# Mutations at an antibody interface with ribosomal protein L22

The target was 50S ribosomal protein L22, a component of the large ribosomal subunit, from unclassified Mycoplasmatales. The site was a mostly helical surface mixing aromatic, aliphatic and charged side chains, and the binder was an antibody Fv. All structures and changes in binding were predicted, not measured.

Target sequence: MESIIIKSSQIAISPQKLNLVAEIVRSTKEKGLYHSLKILSFLPKKGGRILFKLLQGVTKSLEKQKIENVYLRKIEINQGKVQKNIMYRAKGRADKIRKRYSLVKLYLTYA

Starting Fv: VH: EVQLVESGGGLVQPGGSLRLSCAASGFESDRQIEHWVRQAPGKGLEWVAEFLPWFGVPYYADSVKGRFTISADTSKNTAYLQMNSLRAEDTAVYYCARLGPPDELLPLGFQLEYWGQGTLVTVSS VL: DIQMTQSPSSLSASVGDRVTITCRASQSSSYDLAWYQQKPGKAPKLLIYSGSKLASGVPSRFSGSRSGTDFTLTISSLQPEDFATYYCQQDLSYYFTFGQGTKVEIK

Predicted structure:
């Protein structure tokens, strides 16, 4: 049994938002990678498109027959950096804006 | 408002070919998954194929694998089913179908909410 | 492969009767079922999805439930417009599987 770990850092989406999408995929992980891709492609959420693209990169290196034997075993989502920005408002006020990033690990097995 | 319209059915001899079309309107999502389902006269429903246009990955029922090819033209919002090496058992009404809008928590399975009216394919000498 | 077996293949009932249709999967799975209604000469219409959720415009007399590999469609009080054939459907990894259908005839 071969395994693959996909790591991606500083993804521009909050861990909370991304994890909501990940939970949907986790509930069906035993159906295989193709089913996970179908779910992610169908969802109308930014997190779905992000996870889809990460997984799609792996599938492009695999033959169609081998994708049927690939399983997404685990999705880890952790907080990455927090980027602080200032937005200047009318009448001399300024707000601090925080942009949260995510760290993602995807665990795949095949055969 | 949402509509799927099949066309291209007809009478064809065994070994022949036909190309079915499914024109879609009223859909606002780039995440549509194309499906074909057929029904032989007096028989039940049989799933035939699905296609994810933005991914370019088709899947087929074993009964049609190697003979049928599904494709799509996203600019025309139209799916196609190319049927080659047709056999008598391929005689059926062919429906195109699409998944409904996803809810926030997808179920463990998928459902076909939208269906066309069907187009009849008859394979006979 | 998972096969879906429906029972009964046909039934006759009177208006007002409680009707139960069962769909059995050949293997245990975590997949939910959808149920479709098809009237003669018409395309199928989605009734139930996610095991128990009603599709848009479907009357509350329709309900779905599950016990292990047995899935049940119930019509609590059969109406004349419920004359139709009913199909269950389960989504598998990369294809759909339909039951063979149950024809409901109104006496």
């Amino acid at each position: 049994m071969e395994s693959i770990i996909i790591k991606s850092s500083q993804i521009a989406i909050s861990p909370q938002k991304l994890n909501l999408v990940a939970e949907i995929v986790r509930s069906t992980k035993e159906k295989g990678l193709y089913h996970s891709l179908k779910i992610l492609s169908f969802l109308p959420k930014k997190g779905g498109r992000i996870l889809f693209k990460l997984l799609q990169g792996v599938t492009k290196s695999l033959e169609k027959q081998k994708i049927e034997n690939v399983y997404l075993r685990k999705i880890e989502i952790n907080q990455g950096k927090v980027q602080k920005n200032i937005m200047y408002r009318a009448k001399g006020r300024a707000d601090k804006i925080r942009k949260r990033y995510s760290l993602v690990k995807l665990y795949l097995t095949y055969a | 408002e949402v509509q799927l319209v099949e066309s291209g059915g007809g009478l064809v001899q065994p070994g022949g070919s036909l190309r079915l079309s499914c024109a879609a309107s009223g859909f606002e999502s780039d995440r549509q998954i194309e499906h074909w389902v057929r029904q032989a006269p007096g028989k039940g429903l049989e799933w035939v194929a699905e296609f994810l246009p933005w991914f370019g990955v088709p899947y087929y029922a074993d009964s049609v694998k190697g003979r049928f090819t599904i494709s799509a033209d996203t600019s025309k919002n139209t799916a196609y089913l190319q049927m080659n090496s047709l056999r008598a058992e391929d005689t059926a009404v062919y429906y195109c179908a699409r998944l409904g809008p996803p809810d926030e928590l997808l179920p463990l399975g998928f459902q076909l909410e939208y269906w066309g009216q069907g187009t009849l394919v008859t394979v006979s000498s | 492969d998972i096969q879906m077996t429906q029972s009964p293949s046909s039934l006759s009932a009177s208006v007002g009767d409680r009707v139960t249709i069962t769909c059995r999967a050949s293997q245990s799975s975590s997949y939910d079922l959808a149920w479709y209604q098809q009237k003669p000469g018409k395309a199928p219409k989605l009734l139930i999805y996610s095991g128990s959720k009603l599709a848009s415009g479907v009357p509350s007399r329709f309900s779905g439930s599950r016990s292990g590999t047995d899935f049940t469609l119930t019509i609590s009080s059969l109406q004349p417009e419920d004359f139709a054939t009913y199909y269950c459907q389960q989504d598998l990894s990369y294809y759909f599987t339909f039951g063979q259908g149950t024809k409901v005839e109104i006496k």

Binder residues are labelled heavy or light and numbered sequentially along each chain, not by an antibody scheme.

## Heavy CDR2 and neighbouring loops

The heavy Phe55Arg mutant was predicted to reduce affinity relative to the starting design. The phenylalanine had rested against target Leu37, Phe52, Gln56 and Thr59, whereas the mutant could not be placed reliably. A charged group probably suited this largely nonpolar patch poorly.

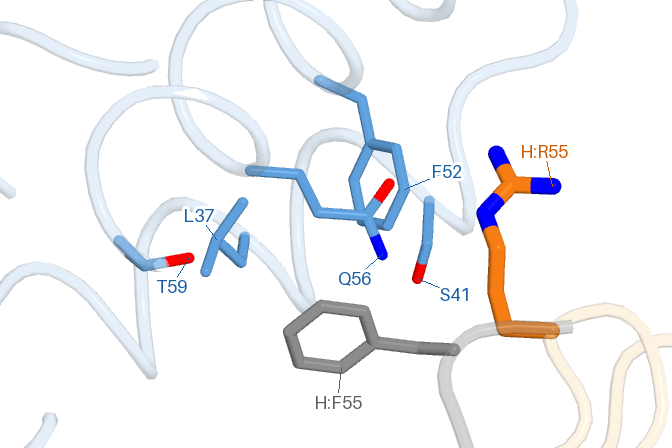
Heavy Phe55Arg is shown with target Leu37, Phe52, Gln56 and Thr59, the old side chain in gray, the new in orange and target residues in blue. Throughout, dashed lines are the polar contacts of just the one model drawn; the text counts only contacts that most of the models share.

The binder bearing heavy Asp103Ser was modelled to engage the target about as tightly as the starting design, which was retained. Neither side chain at this CDR3 position made a lasting target contact. Heavy Leu99 lost its contact with target Phe42 at no evident cost.

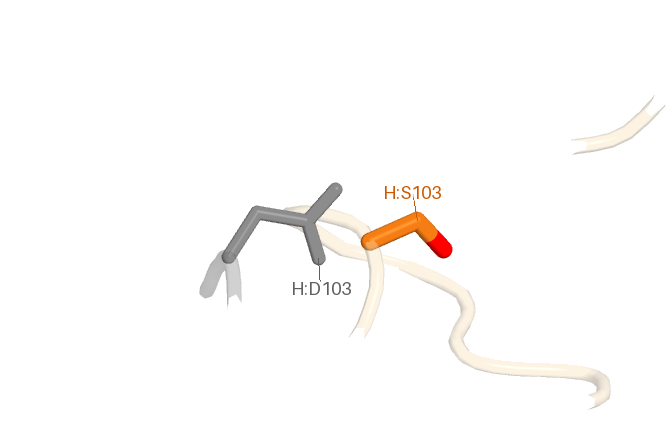
Heavy Asp103Ser is shown with the old binder laid onto the new pose and no target residue close enough to draw.

For heavy Glu50Met, computed affinity was lower than for the starting design. The CDR2 glutamate had formed a hydrogen bond with target Tyr34 and a salt bridge with target Lys38. The mutant's pose was uncertain, but removal of the carboxylate that served both partners plausibly explained the loss.

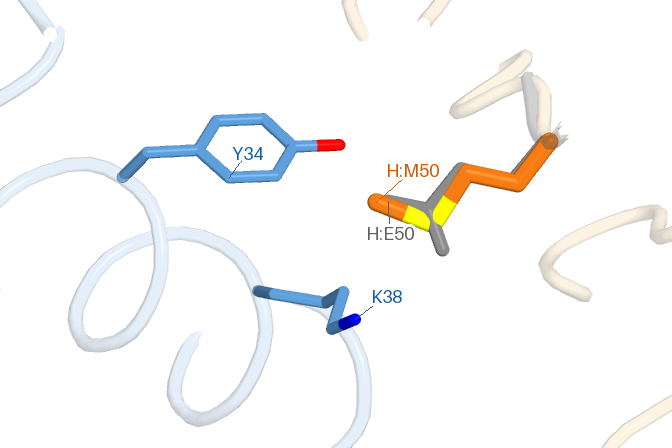
Heavy Glu50Met is shown on the earlier design's pose, beside target Tyr34 and Lys38.

After heavy Phe55Asn, heavy Pro58Glu and light Tyr31Asp, the binder was expected to lose affinity relative to the starting design. Heavy Phe55 had covered the patch around target Leu37, light Tyr31 in CDR1 had leaned on target Lys31, and heavy Pro58 had lacked a stable contact. No dependable pose emerged. Trading aromatic rings for small polar groups may have cost packing, but no mutation could be singled out.

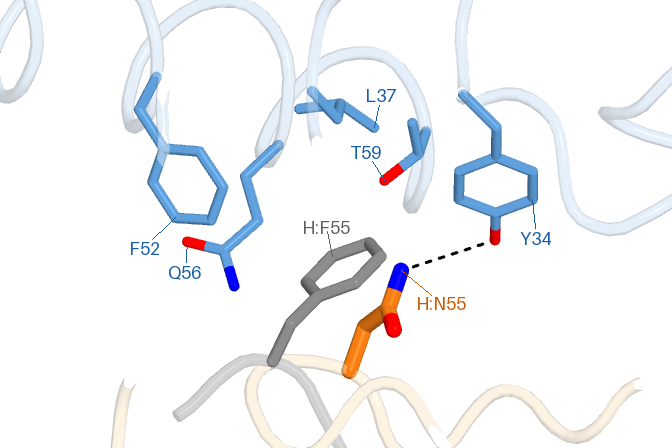
Heavy Phe55Asn is shown with target Tyr34, Leu37, Phe52, Gln56 and Thr59.

## Heavy CDR3 and the CDR2 tip

Heavy Leu106Arg was predicted to make a tighter binder than the starting design, and the mutant became the best design so far. The CDR3 leucine had touched target Phe42, while the arginine found no consistent partner. Neighbouring heavy Pro107, however, gained a hydrogen bond from its backbone to target His35, so the benefit may have come from an adjustment of the loop.

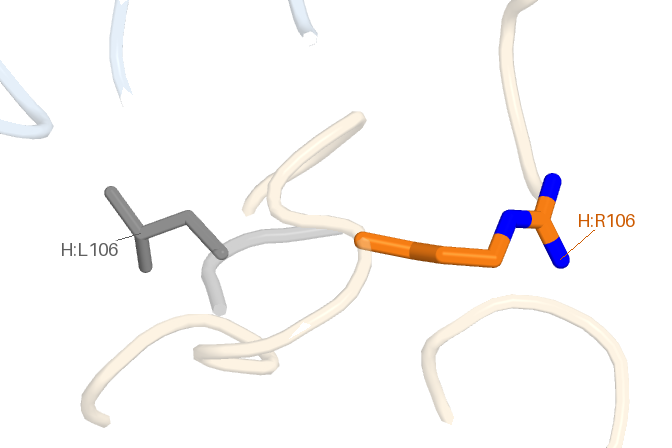
Heavy Leu106Arg is shown with the old binder laid onto the new pose and no target residue within drawing range.

The heavy Phe110Thr mutant was computed to be strongly affinity-reducing against the best design so far. The CDR3 ring had spanned target His35, Lys38, Ile39 and Phe42 along one helix face. The mutant had no well-defined pose, and threonine was probably too small to cover that surface.

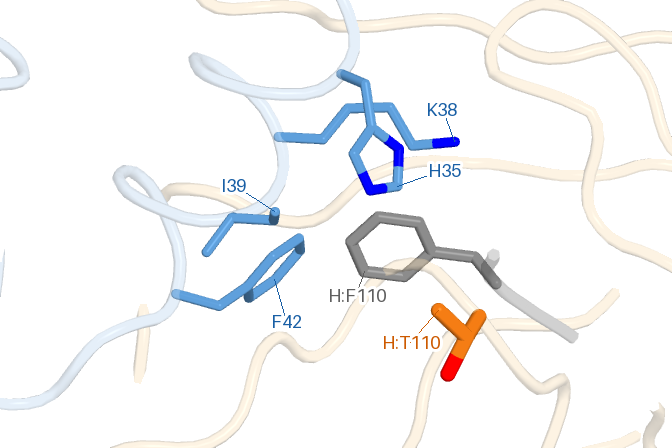
Heavy Phe110Thr is shown with target His35, Lys38, Ile39 and Phe42.

The binder bearing heavy Trp54Arg was predicted to engage the target more tightly than the best design so far, and the mutation was carried forward with heavy Leu106Arg. The CDR2 tryptophan had lain against target Ser41 and Phe52. Arginine, whose long side chain can also pack against rings, kept the Phe52 contact and added a hydrogen bond from its backbone to target Gln56. That bond may have outweighed one lost between heavy Arg31 and the backbone of target Ser41.

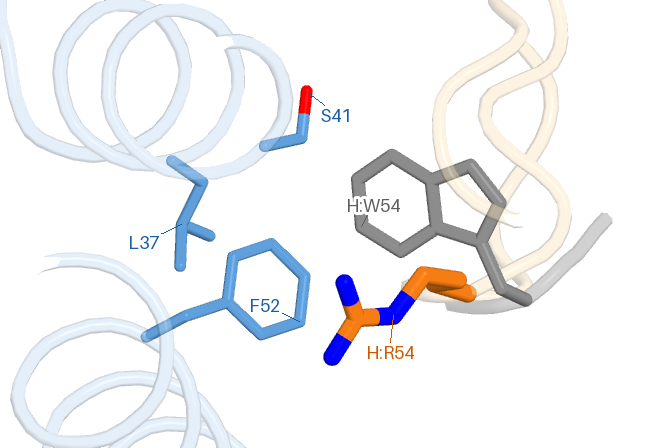
Heavy Trp54Arg is shown with target Leu37, Ser41 and Phe52.

For heavy Gly100Ser, modelled affinity was far lower than for the best design so far. The glycine had only grazed target Phe42, and serine held no persistent contact. Further along CDR3, heavy Pro107 lost its packing against target Thr28 and Ile39 and its hydrogen bond to target His35. Glycine may have allowed a loop shape that serine could not adopt.

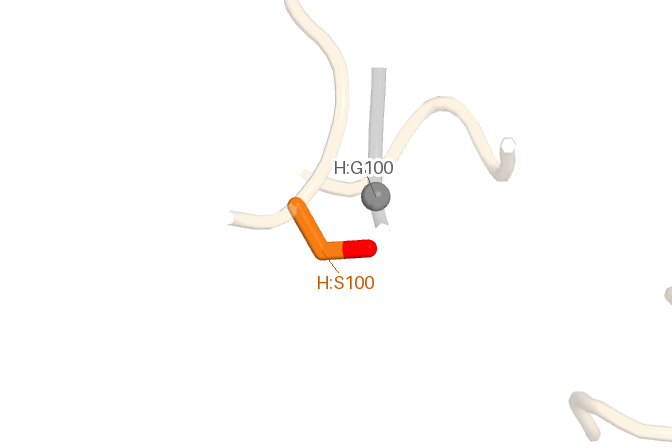
Heavy Gly100Ser is shown with no target residue near enough to draw.

After heavy Phe55Trp, a large loss of affinity was expected relative to the best design so far. In that design the phenylalanine sat among target Tyr34, Leu37, Thr59 and Ile67. The mutant could not be positioned with confidence. Since tryptophan is also hydrophobic and aromatic, its extra bulk was a plausible cause.

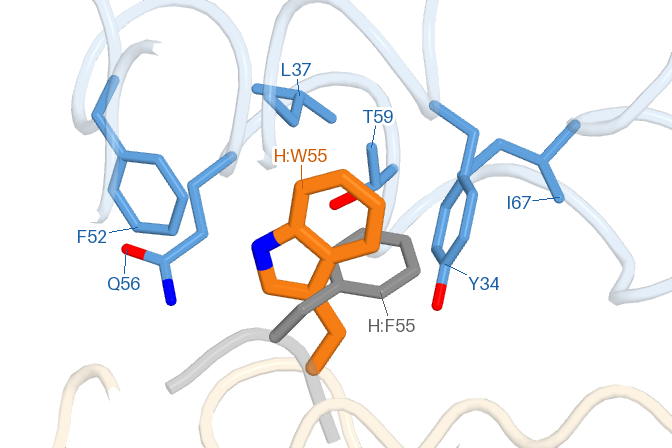
Heavy Phe55Trp is shown with target Tyr34, Leu37, Thr59 and Ile67.

## The light and heavy CDR3 loops

Light Tyr94Glu was predicted to make a much looser binder than the best design so far. The CDR3 tyrosine had packed against target Tyr34 and Glu68, and the mutant's placement was unresolved. Glutamate removed the ring and may also have been repelled by the like charge of target Glu68.

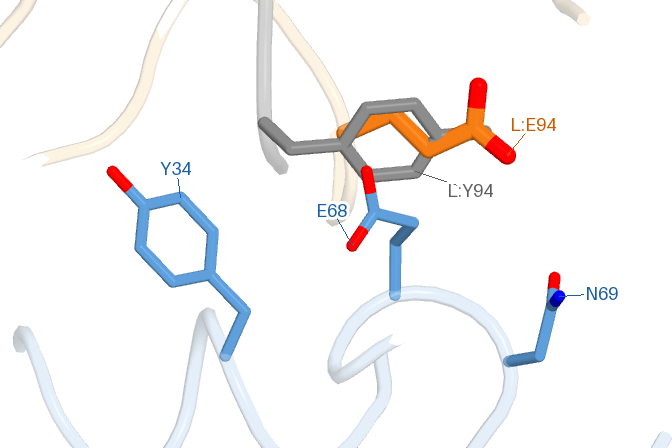
Light Tyr94Glu is shown with target Tyr34, Glu68 and Asn69.

The heavy Leu108Ala mutant was computed to reduce affinity sharply against the best design so far. Leucine had contacted target Thr28, with its backbone hydrogen-bonded to target Lys31, whereas alanine merely brushed target His35. Heavy Pro107 also lost its hold on target His35 and Ile39, although heavy Leu52 gained contact with target Ser41. The longer side chain probably helped seat this stretch of CDR3.

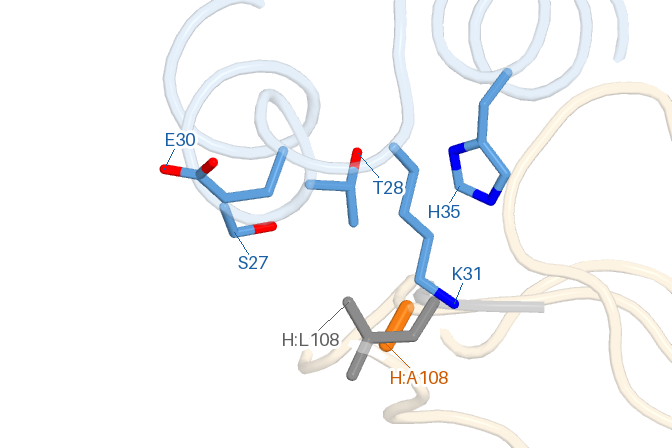
Heavy Leu108Ala is shown with target Thr28, Lys31 and His35.

The binder bearing heavy Pro107Asp was modelled to engage the target far less tightly than the best design so far. Proline had nestled against target Ile24, Thr28 and Ile39 and bonded through its backbone to target His35; aspartate kept none of this. Heavy Leu108 gained contact with target Ile39, but light Asp91 lost a backbone hydrogen bond to target Lys31, and light Tyr94 left target Tyr34. A flexible, charged residue apparently could not replace the rigid nonpolar ring.

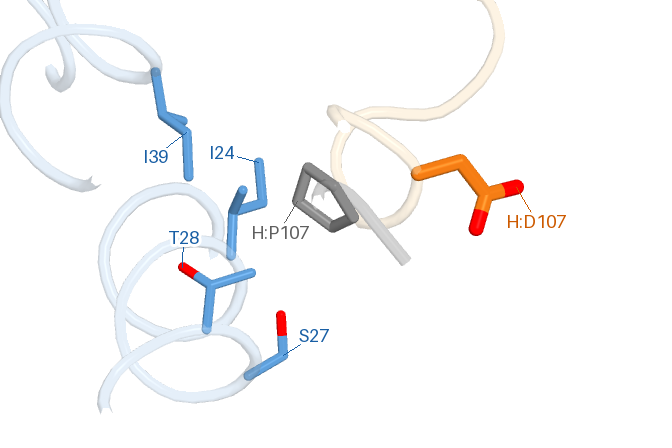
Heavy Pro107Asp is shown with target Ile24, Ser27, Thr28 and Ile39.

## Loops around the helix bearing target Tyr34 and Lys38

For heavy Ile33Asn, heavy Leu52Tyr and heavy Leu108Trp together, predicted affinity was far lower than for the best design so far. Heavy Ile33 in CDR1 had contacted target Lys38 and Phe42, heavy Leu52 had met target Phe52, and heavy Leu108 had engaged target Thr28 and Lys31. With no trustworthy pose, lost nonpolar packing could not be distinguished from crowding by the new rings.

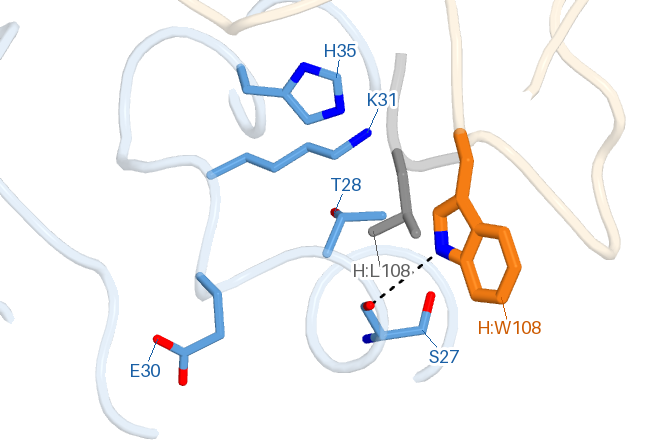
Heavy Leu108Trp is shown with target Thr28, Lys31 and His35.

After heavy Leu52Met, heavy Phe55Leu and light Tyr94Trp, the binder was expected to gain affinity over the best design so far, and all three were kept. Where heavy Leu52 had reached only target Phe52, the flexible methionine also met target Tyr34, Leu37 and Lys38. Heavy Leu55 retained target Tyr34, Leu37 and Ile67 but not Thr59, and light Trp94 preserved the contacts with target Tyr34 and Glu68. Heavy Tyr59 exchanged target Ile67 for packing and a hydrogen bond with target Glu68. The group may have fitted the helix more closely, but individual contributions were not isolated.

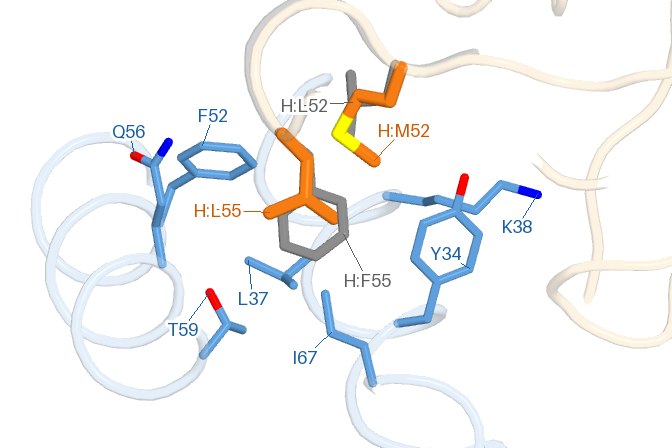
Heavy Phe55Leu and Leu52Met are shown with target Tyr34, Leu37, Lys38, Phe52 and Ile67.

Heavy Val57Thr was predicted to leave binding neither tighter nor looser than in the best design so far, and it was not kept. These similarly shaped side chains in CDR2 only skimmed target Ile67, so the added hydroxyl probably had little to act on.

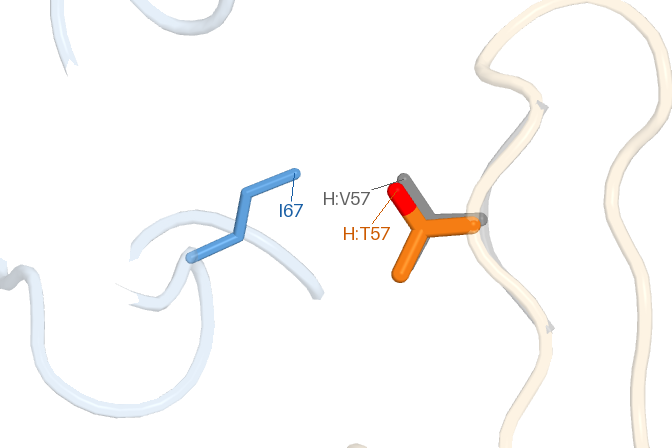
Heavy Val57Thr is shown with target Ile67.

The mutant combining heavy Leu55Tyr, heavy Leu99Val and light Trp94Glu was computed to be strongly affinity-reducing against the best design so far. Heavy Leu55 had contacted target Tyr34, Leu37 and Ile67, heavy Leu99 had touched target Phe42, and light Trp94 had covered target Tyr34 and Glu68. No reliable pose was obtained. The earlier light Tyr94Glu result made the glutamate a suspect, though either heavy mutation could have contributed.

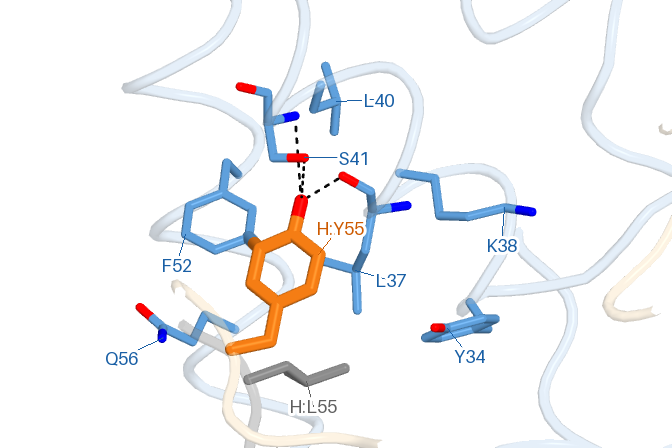
Heavy Leu55Tyr is shown with target Tyr34, Leu37, Lys38 and Phe52.

## The whole interface

The best design overall carried heavy Leu52Met, Trp54Arg, Phe55Leu and Leu106Arg, together with light Tyr94Trp. Its predicted binding was far better than that of the starting design, and its interface was modelled with moderate confidence. In this model heavy Arg106 had acquired partners, forming a salt bridge with target Glu30 and a hydrogen bond to the backbone of target Ser27.

Final Fv: VH: EVQLVESGGGLVQPGGSLRLSCAASGFESDRQIEHWVRQAPGKGLEWVAEFMPRLGVPYYADSVKGRFTISADTSKNTAYLQMNSLRAEDTAVYYCARLGPPDELRPLGFQLEYWGQGTLVTVSS VL: DIQMTQSPSSLSASVGDRVTITCRASQSSSYDLAWYQQKPGKAPKLLIYSGSKLASGVPSRFSGSRSGTDFTLTISSLQPEDFATYYCQQDLSWYFTFGQGTKVEIK

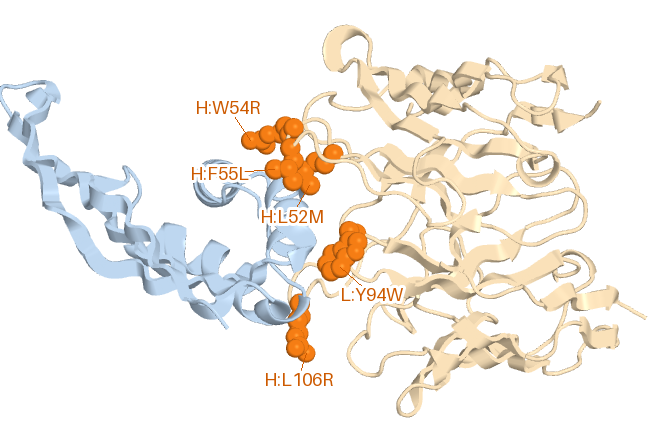
The final complex is shown with the target in pale blue, the binder in pale orange and side chains that differ from the start as orange spheres.

The predictions favored nonpolar coverage of the target helix from Tyr34 to Phe42, together with a carboxylate at heavy 50 for target Tyr34 and Lys38. In heavy CDR3 they favored glycine at 100, arginine at 106, proline at 107, leucine at 108 and phenylalanine at 110. Elsewhere they favored arginine at heavy 54, a hydrophobic residue no larger than phenylalanine at heavy 55 and an aromatic ring at light 94. Heavy Met52, heavy Leu55 and light Trp94 were supported only as a set, while heavy 57 and 103 each tolerated a small polar replacement. The predictions argued against arginine or tryptophan at heavy 55, acidic residues at heavy 107 or light 94, small side chains at heavy 108 or 110, methionine at heavy 50 and serine at heavy 100.